Mutations in a nanobody directed at a fungal protein tyrosine phosphatase

A binder for this site on a protein tyrosine phosphatase from Leotiomycetes had to cover a largely helical surface on which proline, leucine, methionine and aromatic side chains lie among polar and charged groups. The chemical problem was to bury the nonpolar atoms without leaving their polar neighbors short of hydrogen bonds. All structures and binding outcomes described here came from computation, not experiment.

Target sequence: MEEKKSAIRVIPDLYLSSFPNELDKKYTHVLNMCMTPHKALSHASHPPESLHLKLLDWDDITPYIPQILMYITTVLENPQNRVLVHCVLGVNRSAAAVIAYLCHRNGSNATTALEYLKGRKLDVQPSAMFLQQIDKYFGYKDTFEVDPMVAFHERLRKRKAGK

Starting nanobody (VHH) sequence: QVQLVEYGGGSVQAGGYLRLSCVASGSISNIIVMGWYRQAPGKERELVASITDDGITTYADSVKGRFTISRDNAKNTVYLQMNSLKPEDTAVYYCAALENPPGTRPYWGQGTQVTVSS

A model of the two together, with the target as the first chain:
């Protein structure tokens, strides 16, 4: 029986799951990456703080990356906090959100973050589209003479993805 | 380094309004999102509103329809217009910002007190 409620721990205090039937009281924060609002939150007497980013599997995740990063980084500054990131199945949209966070946290590309995440939750299968959007957002712009700050041409094209 | 300074806190009666501003200075060219958080005594710090450099906004459910976040990129300033204030909005309000480069953590202002009396 899957008593973890399909939730797995990605790193300390950060969890990933499918749409939870019932929220574990340990979660102080919830990031909902799917269209369906969380009914359990609306009925809880002391609900966790939540952010709802309505994303479809075919949407561009790039415009949401800054808010995903801000939400998770701020929550995890307090070691008493625990954040659950979820979508419907816990394999695409929410996995992509977690991957974006890991890329920011660790300075790694999306493939490296995905390999780590699969070691924690074997069934994650973020789309190639999301992975490409995340890699493009973080841009592996290590070249320097062409990119003084955010290369002029690349900065204009990447403004939404990474400045 | 980024420095954030909040302005506009104060006391107001329920039903009133306030406008907070947060001015960012220093090495600000890489800021991708700014936002307002609040913390009431005995409660966790919570998101109130955020805005990306492209103008995409989010709001906590408790403030939707009452608060509006906006950004003036020319002045590197983010505003929070708070209308229809309630006593439960009483808190210290913090400005926060996050930079793009990997491994960066949020910058925080020192906070400004908002007190809403009934």
């Amino acid at each position: 029986m899957e008593e973890k409620k399909s939730a797995i721990r990605v790193i300390p205090d950060l969890y990933l799951s499918s749409f939870p039937n019932e929220l574990d009281k340990k979660y102080t924060h919830v990031l909902n990456m799917c269209m369906t609002p969380h009914k359990a939150l609306s009925h809880a007497s002391h609900p966790p703080e939540s952010l709802h980013l309505k994303l479809l599997d075919w949407d561009d995740i790039t415009p949401y990356i800054p808010q995903i990063l801000m939400y998770i980084t701020t929550v995890l500054e307090n070691p008493q906090n625990r954040v659950l990131v979820h979508c419907v199945l816990g394999v695409n949209r929410s996995a992509a959100a977690v991957i974006a966070y890991l890329c920011h946290r660790n300075g790694s590309n999306a493939t490296t973050a995905l390999e780590y995440l699969k070691g924690r939750k074997l069934d994650v299968q973020p789309s190639a589209m999301f992975l490409q959007q995340i890699d493009k957002y973080f841009g592996y712009k290590d070249t320097f003479e062409v990119d003084p700050m955010v290369a002029f041409h690349e900065r204009l094209r990447k403004r939404k993805a990474g400045k | 380094q980024v420095q954030l300074v909040e302005y506009g806190g104060g006391s107001v009666q329920a039903g009133g309004y306030l406008r907070l501003s947060c001015v960012a200075s220093g090495s600000i060219s890489n800021i991708i999102v700014m936002g307002w958080y609040r913390q009431a005594p005995g409660k966790e710090r919570e998101l109130v509103a955020s805005i990306t450099d492209d103008g995409i906004t989010t709001y906590a459910d408790s403030v939707k329809g009452r608060f509006t976040i906006s950004r003036d990129n020319a002045k590197n300033t983010v505003y929070l217009q708070m209308n229809s204030l309630k006593p439960e909005d009483t808190a210290v309000y913090y400005c926060a910002a996050l930079e793009n480069p990997p491994g960066t953590r949020p910058y925080w202002g020192q906070g400004t007190q908002v007190t809403v009396s009934s």

Residues are numbered sequentially along each chain, not by an antibody scheme. In the starting model, the binder's CDR1 and CDR2 loops covered target P63, P66, Q67 and M70, while CDR3 reached from target L69 and M70 to E77 and H104. The binder's framework also took part, with Y37 and W108 against target T74 and L47 against target L51 and Y71. All mutations were in the binder, and each mutant was made from, and compared with, the best design so far.

The first mutant was D54->W + L98->F. D54 in CDR2 had no steady partner, whereas L98 in CDR3 rested against target L69 and M70. Predicted affinity fell sharply, and the pair was dropped. W54 found no lasting contact, and F98 additionally reached target T73 and H104. Binder N100 gained a hydrogen bond to target Y137, but the framework lost its bonds to target T74 and E77. The larger ring may have shifted the binder, although its effect was not separated from that of W54.

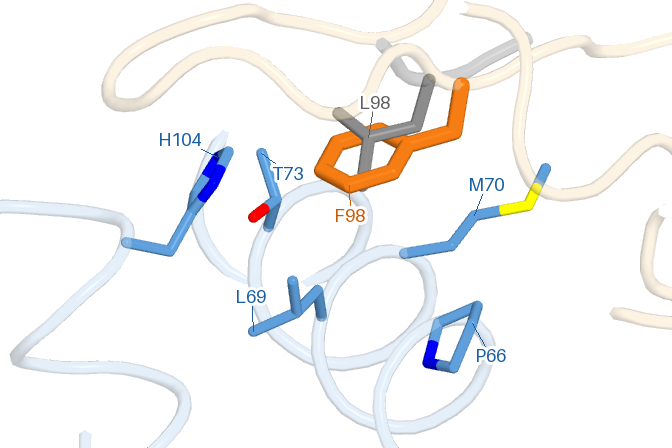
L98->F beside target L69, M70, T73 and H104, with the old side chain gray, the new one orange and target residues blue. Each close-up shows one of several predicted models, with close polar atoms joined by dashes; the discussion ignores those that don't recur across predictions.

In N30->K + P106->S, a CDR1 residue without a steady contact was changed along with a CDR3 proline lying on target T73, T74 and E77. Predicted binding was far weaker, so the starting design stayed. The mutant could not be placed reliably on the target, leaving its contacts unknown. Loss of proline's rigidity and nonpolar surface was one possible cause.

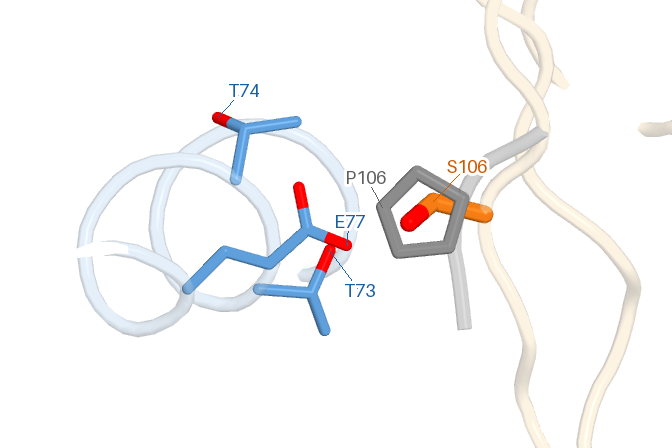
P106->S laid onto the earlier design's pose, near target T73, T74 and E77.

R105->I + P106->L replaced the same proline and the adjacent arginine, which formed a salt bridge with target E77. The pair was predicted to destabilize the complex greatly and was discarded. L106 retained the proline's partners, but I105 had none. Binder P101 now lay against target H104, yet the loop lost its backbone hydrogen bonds to that histidine and its contact with target G107. Both the missing salt bridge and an altered loop shape may have contributed.

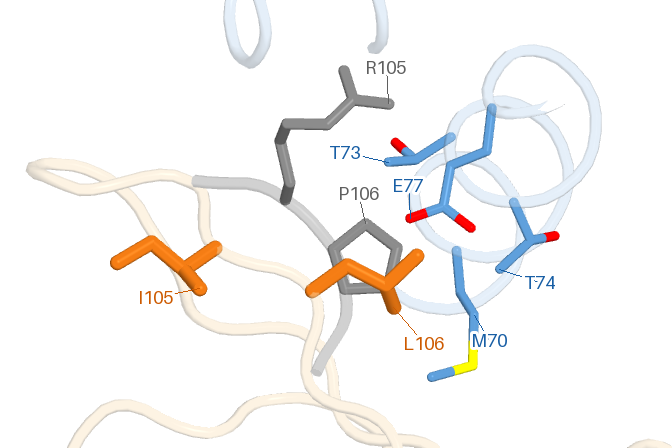
R105->I + P106->L with target M70, T73, T74 and E77.

T58->I + N100->L altered a CDR2 threonine resting on target Q67 and a CDR3 asparagine that only grazed target H104, Y137 and F138. Predicted affinity rose, and this became the best design so far. I58 touched target L51 as well as Q67, L100 settled against target Y137 and F138, and binder L47 gained a backbone hydrogen bond to target E49. Better burial of nonpolar surface was the likely reason, though neither mutation could be credited alone.

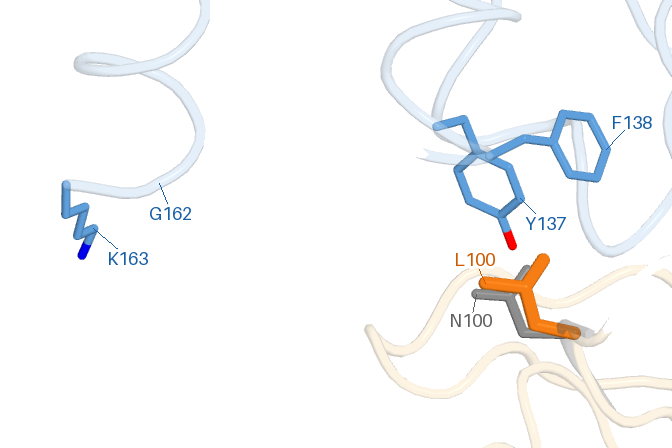
N100->L with target Y137 and F138.

Next came L98->W + R105->H in CDR3. L98 lay against target L69 and M70, while R105 by now only skimmed target T73 and E77. Predicted binding weakened greatly, and neither mutation was kept. No dependable bound arrangement emerged. Tryptophan may have been too large for position 98, as suspected for phenylalanine, but the histidine could also have been responsible.

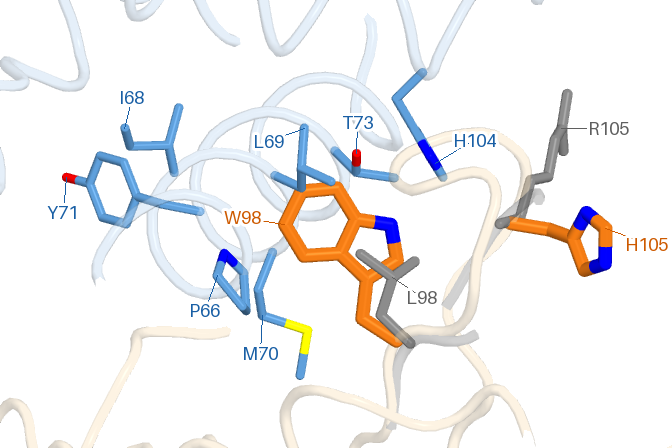
L98->W + R105->H laid onto the earlier design's pose, near target L69, M70, T73 and H104.

I58->L + T104->S exchanged the CDR2 isoleucine on target L51 and Q67 and the CDR3 threonine with a backbone hydrogen bond to target H104. Predicted affinity was essentially unchanged, and the pair was not adopted. L58 also reached target L53, and S104 added a hydrogen bond to target H104. These extra contacts brought no evident net benefit.

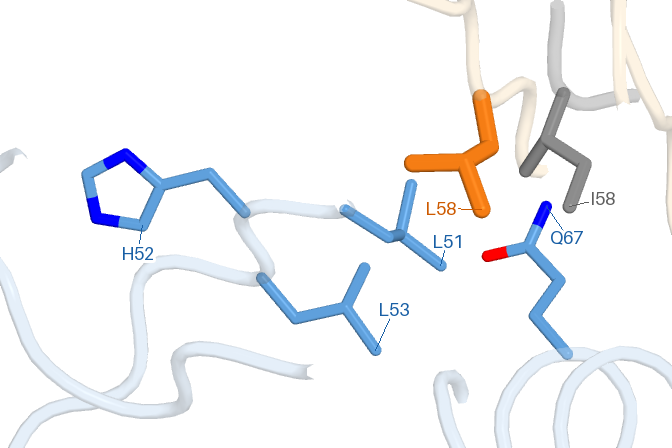
I58->L with target L51, H52, L53 and Q67.

T52->S removed a methyl group from a CDR2 residue that touched target P66 and Q67. The mutation was predicted to stabilize the complex and was carried forward. S52 kept only the contact with target P66, while nearby binder I56 gained one with target Y64. The smaller side chain probably let CDR2 fit the helix more comfortably.

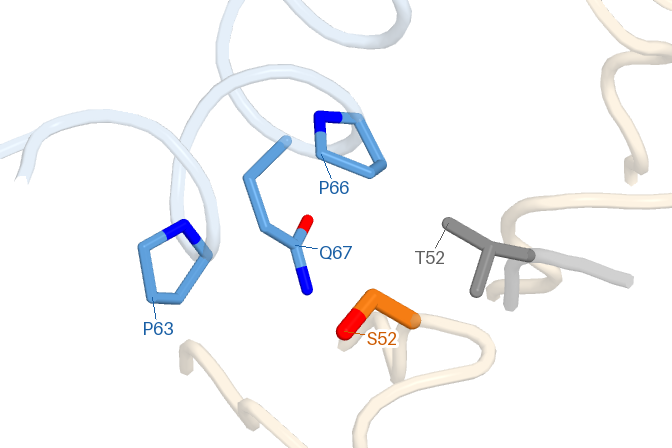
T52->S with target P63, P66 and Q67.

P101->R + T104->S replaced a CDR3 proline lying against target L69, H104 and F138, and again changed the threonine with a backbone bond to target H104. Predicted binding was stronger, and both mutations entered the best design so far. S104 preserved the backbone bond, while R101 only brushed target H104 and Y140, so the contacts did not explain the gain. The earlier neutral mutant containing S104 hinted at a role for position 101, but neither change was tested alone.

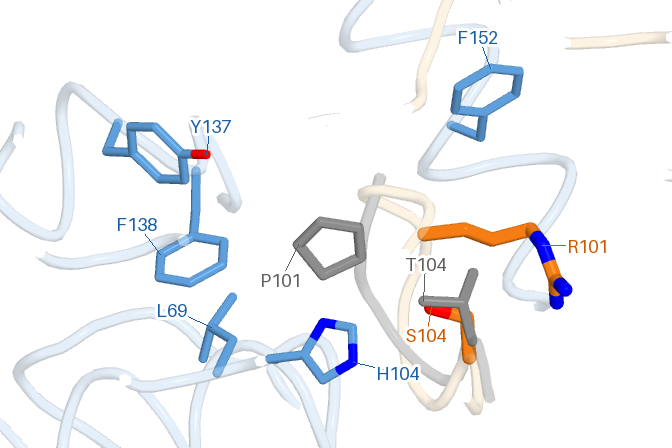
P101->R + T104->S with target L69, H104, Y137 and F138.

A97->S added a hydroxyl at the base of CDR3, where alanine made glancing contact with target M70. Predicted affinity held level, and alanine was retained. The serine's contact was equally faint, suggesting that the hydroxyl offered little to the interface.

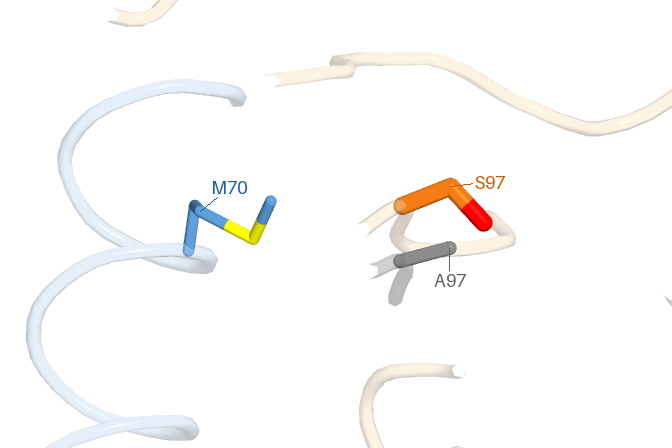
A97->S with target M70.

V33->W + S52->R enlarged a CDR1 residue on target P66 and M70 and a CDR2 residue on target P66. A steep fall in predicted affinity ruled the pair out. Both new side chains kept those partners, but binder I32 moved from target P66 to Y137, and framework Y37 and L47 lost their packing against target T74 and Y71, respectively. New contacts elsewhere with target E49 and M70 did not compensate. Added bulk over the helix had probably displaced the binder.

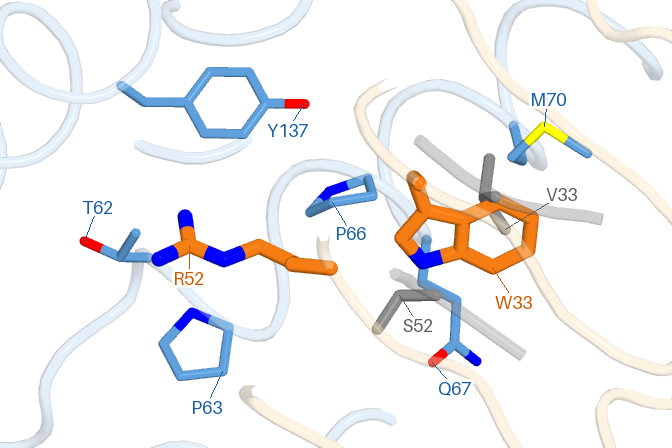
V33->W + S52->R with target P63, P66, Q67 and M70.

In I32->W + R105->Y, the CDR1 isoleucine had rested on target P66, and the CDR3 arginine had only just reached target E77. The mutant was predicted to bind much more weakly and was set aside. W32 kept target P66 and both touched and hydrogen-bonded to target Y137, while Y105 stayed marginal. Binder I58 gained target L53, but binder S50 lost a backbone hydrogen bond to target Q67, and binder P102 left target Y140. Accommodating the larger rings may have disturbed the fit elsewhere.

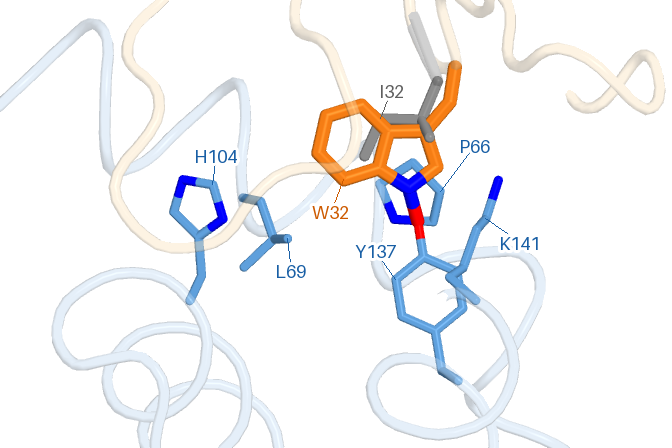
I32->W with target P66, L69 and Y137.

I51->V shortened a CDR2 residue in slight contact with target Q67. Predicted binding was about the same, so isoleucine stayed. Valine met the glutamine just as lightly, consistent with a minor role at the interface.

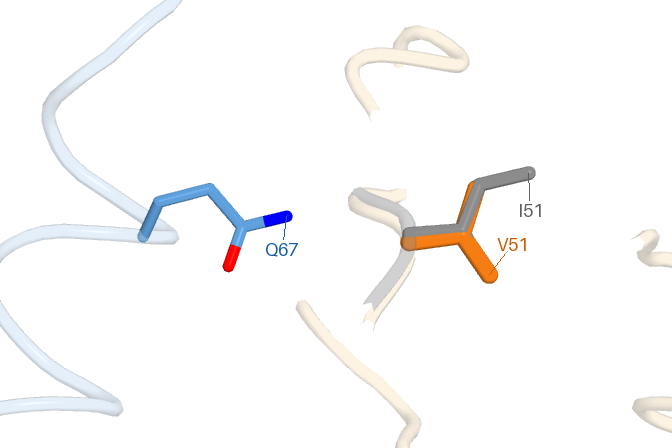
I51->V with target Q67.

D54->G removed a CDR2 side chain that by this stage grazed target P63. The predicted stability of the complex hardly changed, and the mutation was not kept. Glycine had no steady partner, which suggested that the aspartate's contact was dispensable.

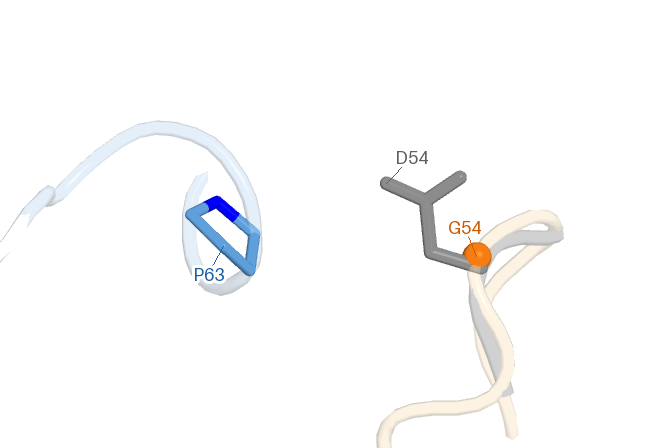
D54->G with target P63.

T57->S trimmed another CDR2 residue on the fringe of target Q67. Predicted affinity neither rose nor fell appreciably, and threonine remained. S57 was similarly peripheral, but binder I56 lost its contact with target Y64. That contact alone was therefore unlikely to explain the earlier benefit of T52->S.

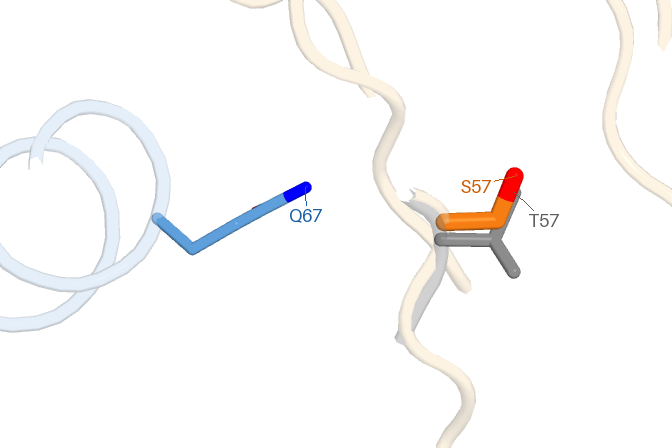
T57->S with target Q67.

D54->H + L98->E changed the CDR2 aspartate near target P63 and the CDR3 leucine on target L69 and M70. Predicted affinity fell, and the pair was rejected. H54 lay against target P63, while E98 touched target M70 and T73 and hydrogen-bonded to H104 but no longer covered L69. Binder G103 gained a backbone bond to target R105, whereas binder S50 and S104 lost theirs to target Q67 and H104, and binder L47 left target Y71. Burying a carboxylate at a nonpolar spot was a plausible cost, though it was not isolated.

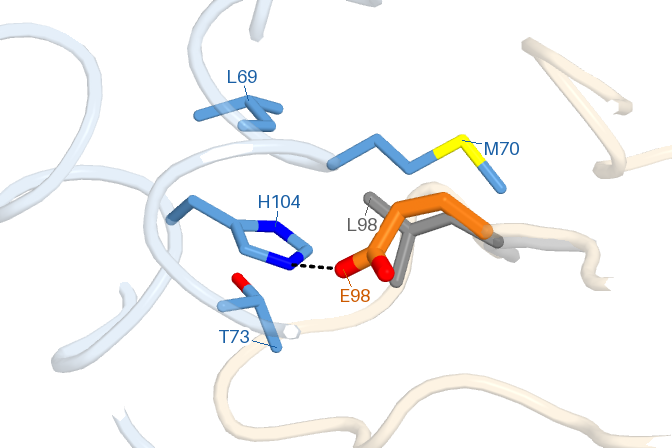
L98->E with target L69, M70, T73 and H104.

I32->V + D53->G reduced a CDR1 side chain resting on target P66 and a CDR2 side chain that scarcely met the same proline. There was little change in predicted binding, and neither was adopted. V32 maintained the contact and G53 had none, so valine appeared sufficient to cover the proline.

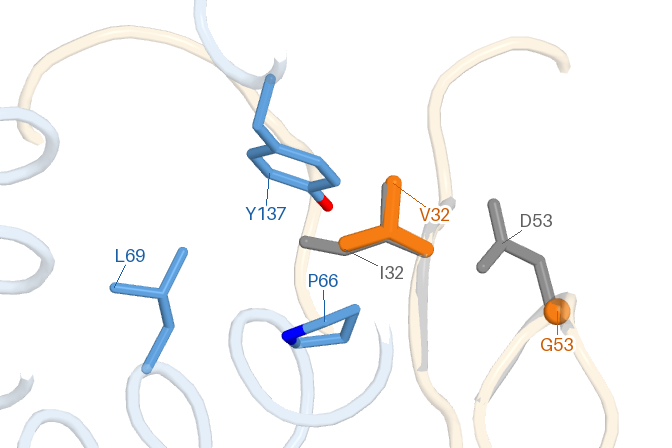
I32->V + D53->G with target P66, L69 and Y137.

G103->D placed an acidic side chain on a CDR3 residue whose backbone hydrogen-bonded to the backbone of target H104. Predicted affinity stayed much as it was, and glycine was kept. The bond persisted with aspartate, presumably because it required no side-chain atoms.

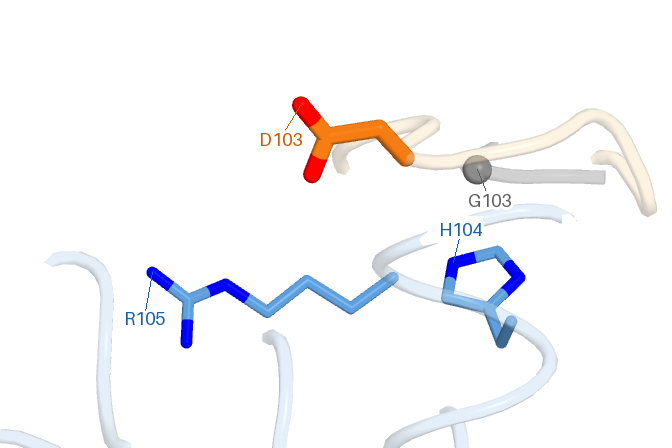
G103->D with target H104 and R105.

S50->Y replaced a CDR2 serine that hydrogen-bonded to target Q67, partly through backbone atoms. The complex was predicted to be about as stable as before, and serine was retained. Y50 lay against target Q67, M70 and Y71 and bonded to the Y71 backbone, while binder I58 gained target L53 and binder I56 lost target Y64. The new interactions seemed roughly to repay those given up.

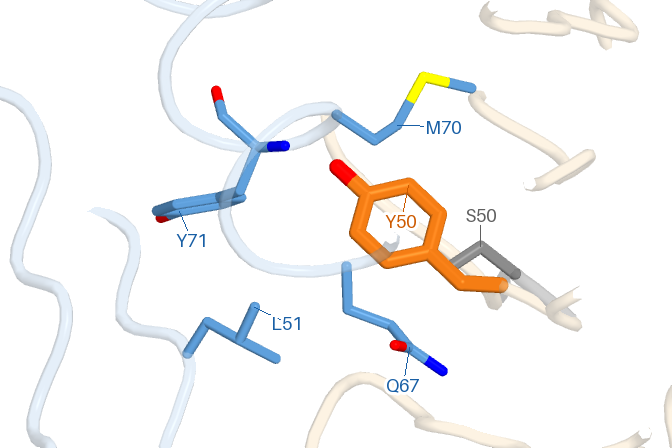
S50->Y with target L51, Q67, M70 and Y71.

The best design overall carried T52->S + T58->I + N100->L + P101->R + T104->S. Its predicted binding was far stronger than that of the starting nanobody, and its interface was modelled with confidence.

Final sequence: QVQLVEYGGGSVQAGGYLRLSCVASGSISNIIVMGWYRQAPGKERELVASISDDGITIYADSVKGRFTISRDNAKNTVYLQMNSLKPEDTAVYYCAALELRPGSRPYWGQGTQVTVSS

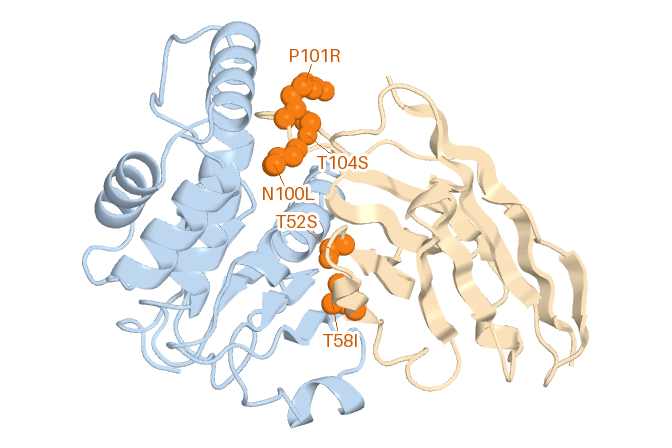
The whole final complex, with the target pale blue, the binder pale orange and the side chains that differ from the start shown as orange spheres.

The predictions favored a binder that covered this target's nonpolar patches with moderately sized aliphatic side chains: I32 or V32 on target P66, V33 on target P66 and M70, L98 on target L69 and M70, I58 or L58 on target L51, and L100 on target Y137 and F138. Serine was preferred to threonine at binder position 52, and R101 with S104 was favored for reasons the contacts left unclear. Polar support came from CDR2 hydrogen bonds to target Q67 and CDR3 backbone bonds to target H104, while binder Y37, P106 and W108 covered the helix around target T74 and E77. The changes at binder positions 51, 53, 57, 97 and 103 mattered little, as did glycine at 54 and tyrosine at 50.

The predictions disfavored mutants with aromatic or acidic residues at binder position 98, bulky residues at 32, 33 and 52, or replacements of R105 and P106. Each of those cautions rested on paired mutations, so individual blame remained uncertain. Overall, predicted affinity was best served by modest gains in nonpolar fit that left the backbone hydrogen bonds and framework contacts in place.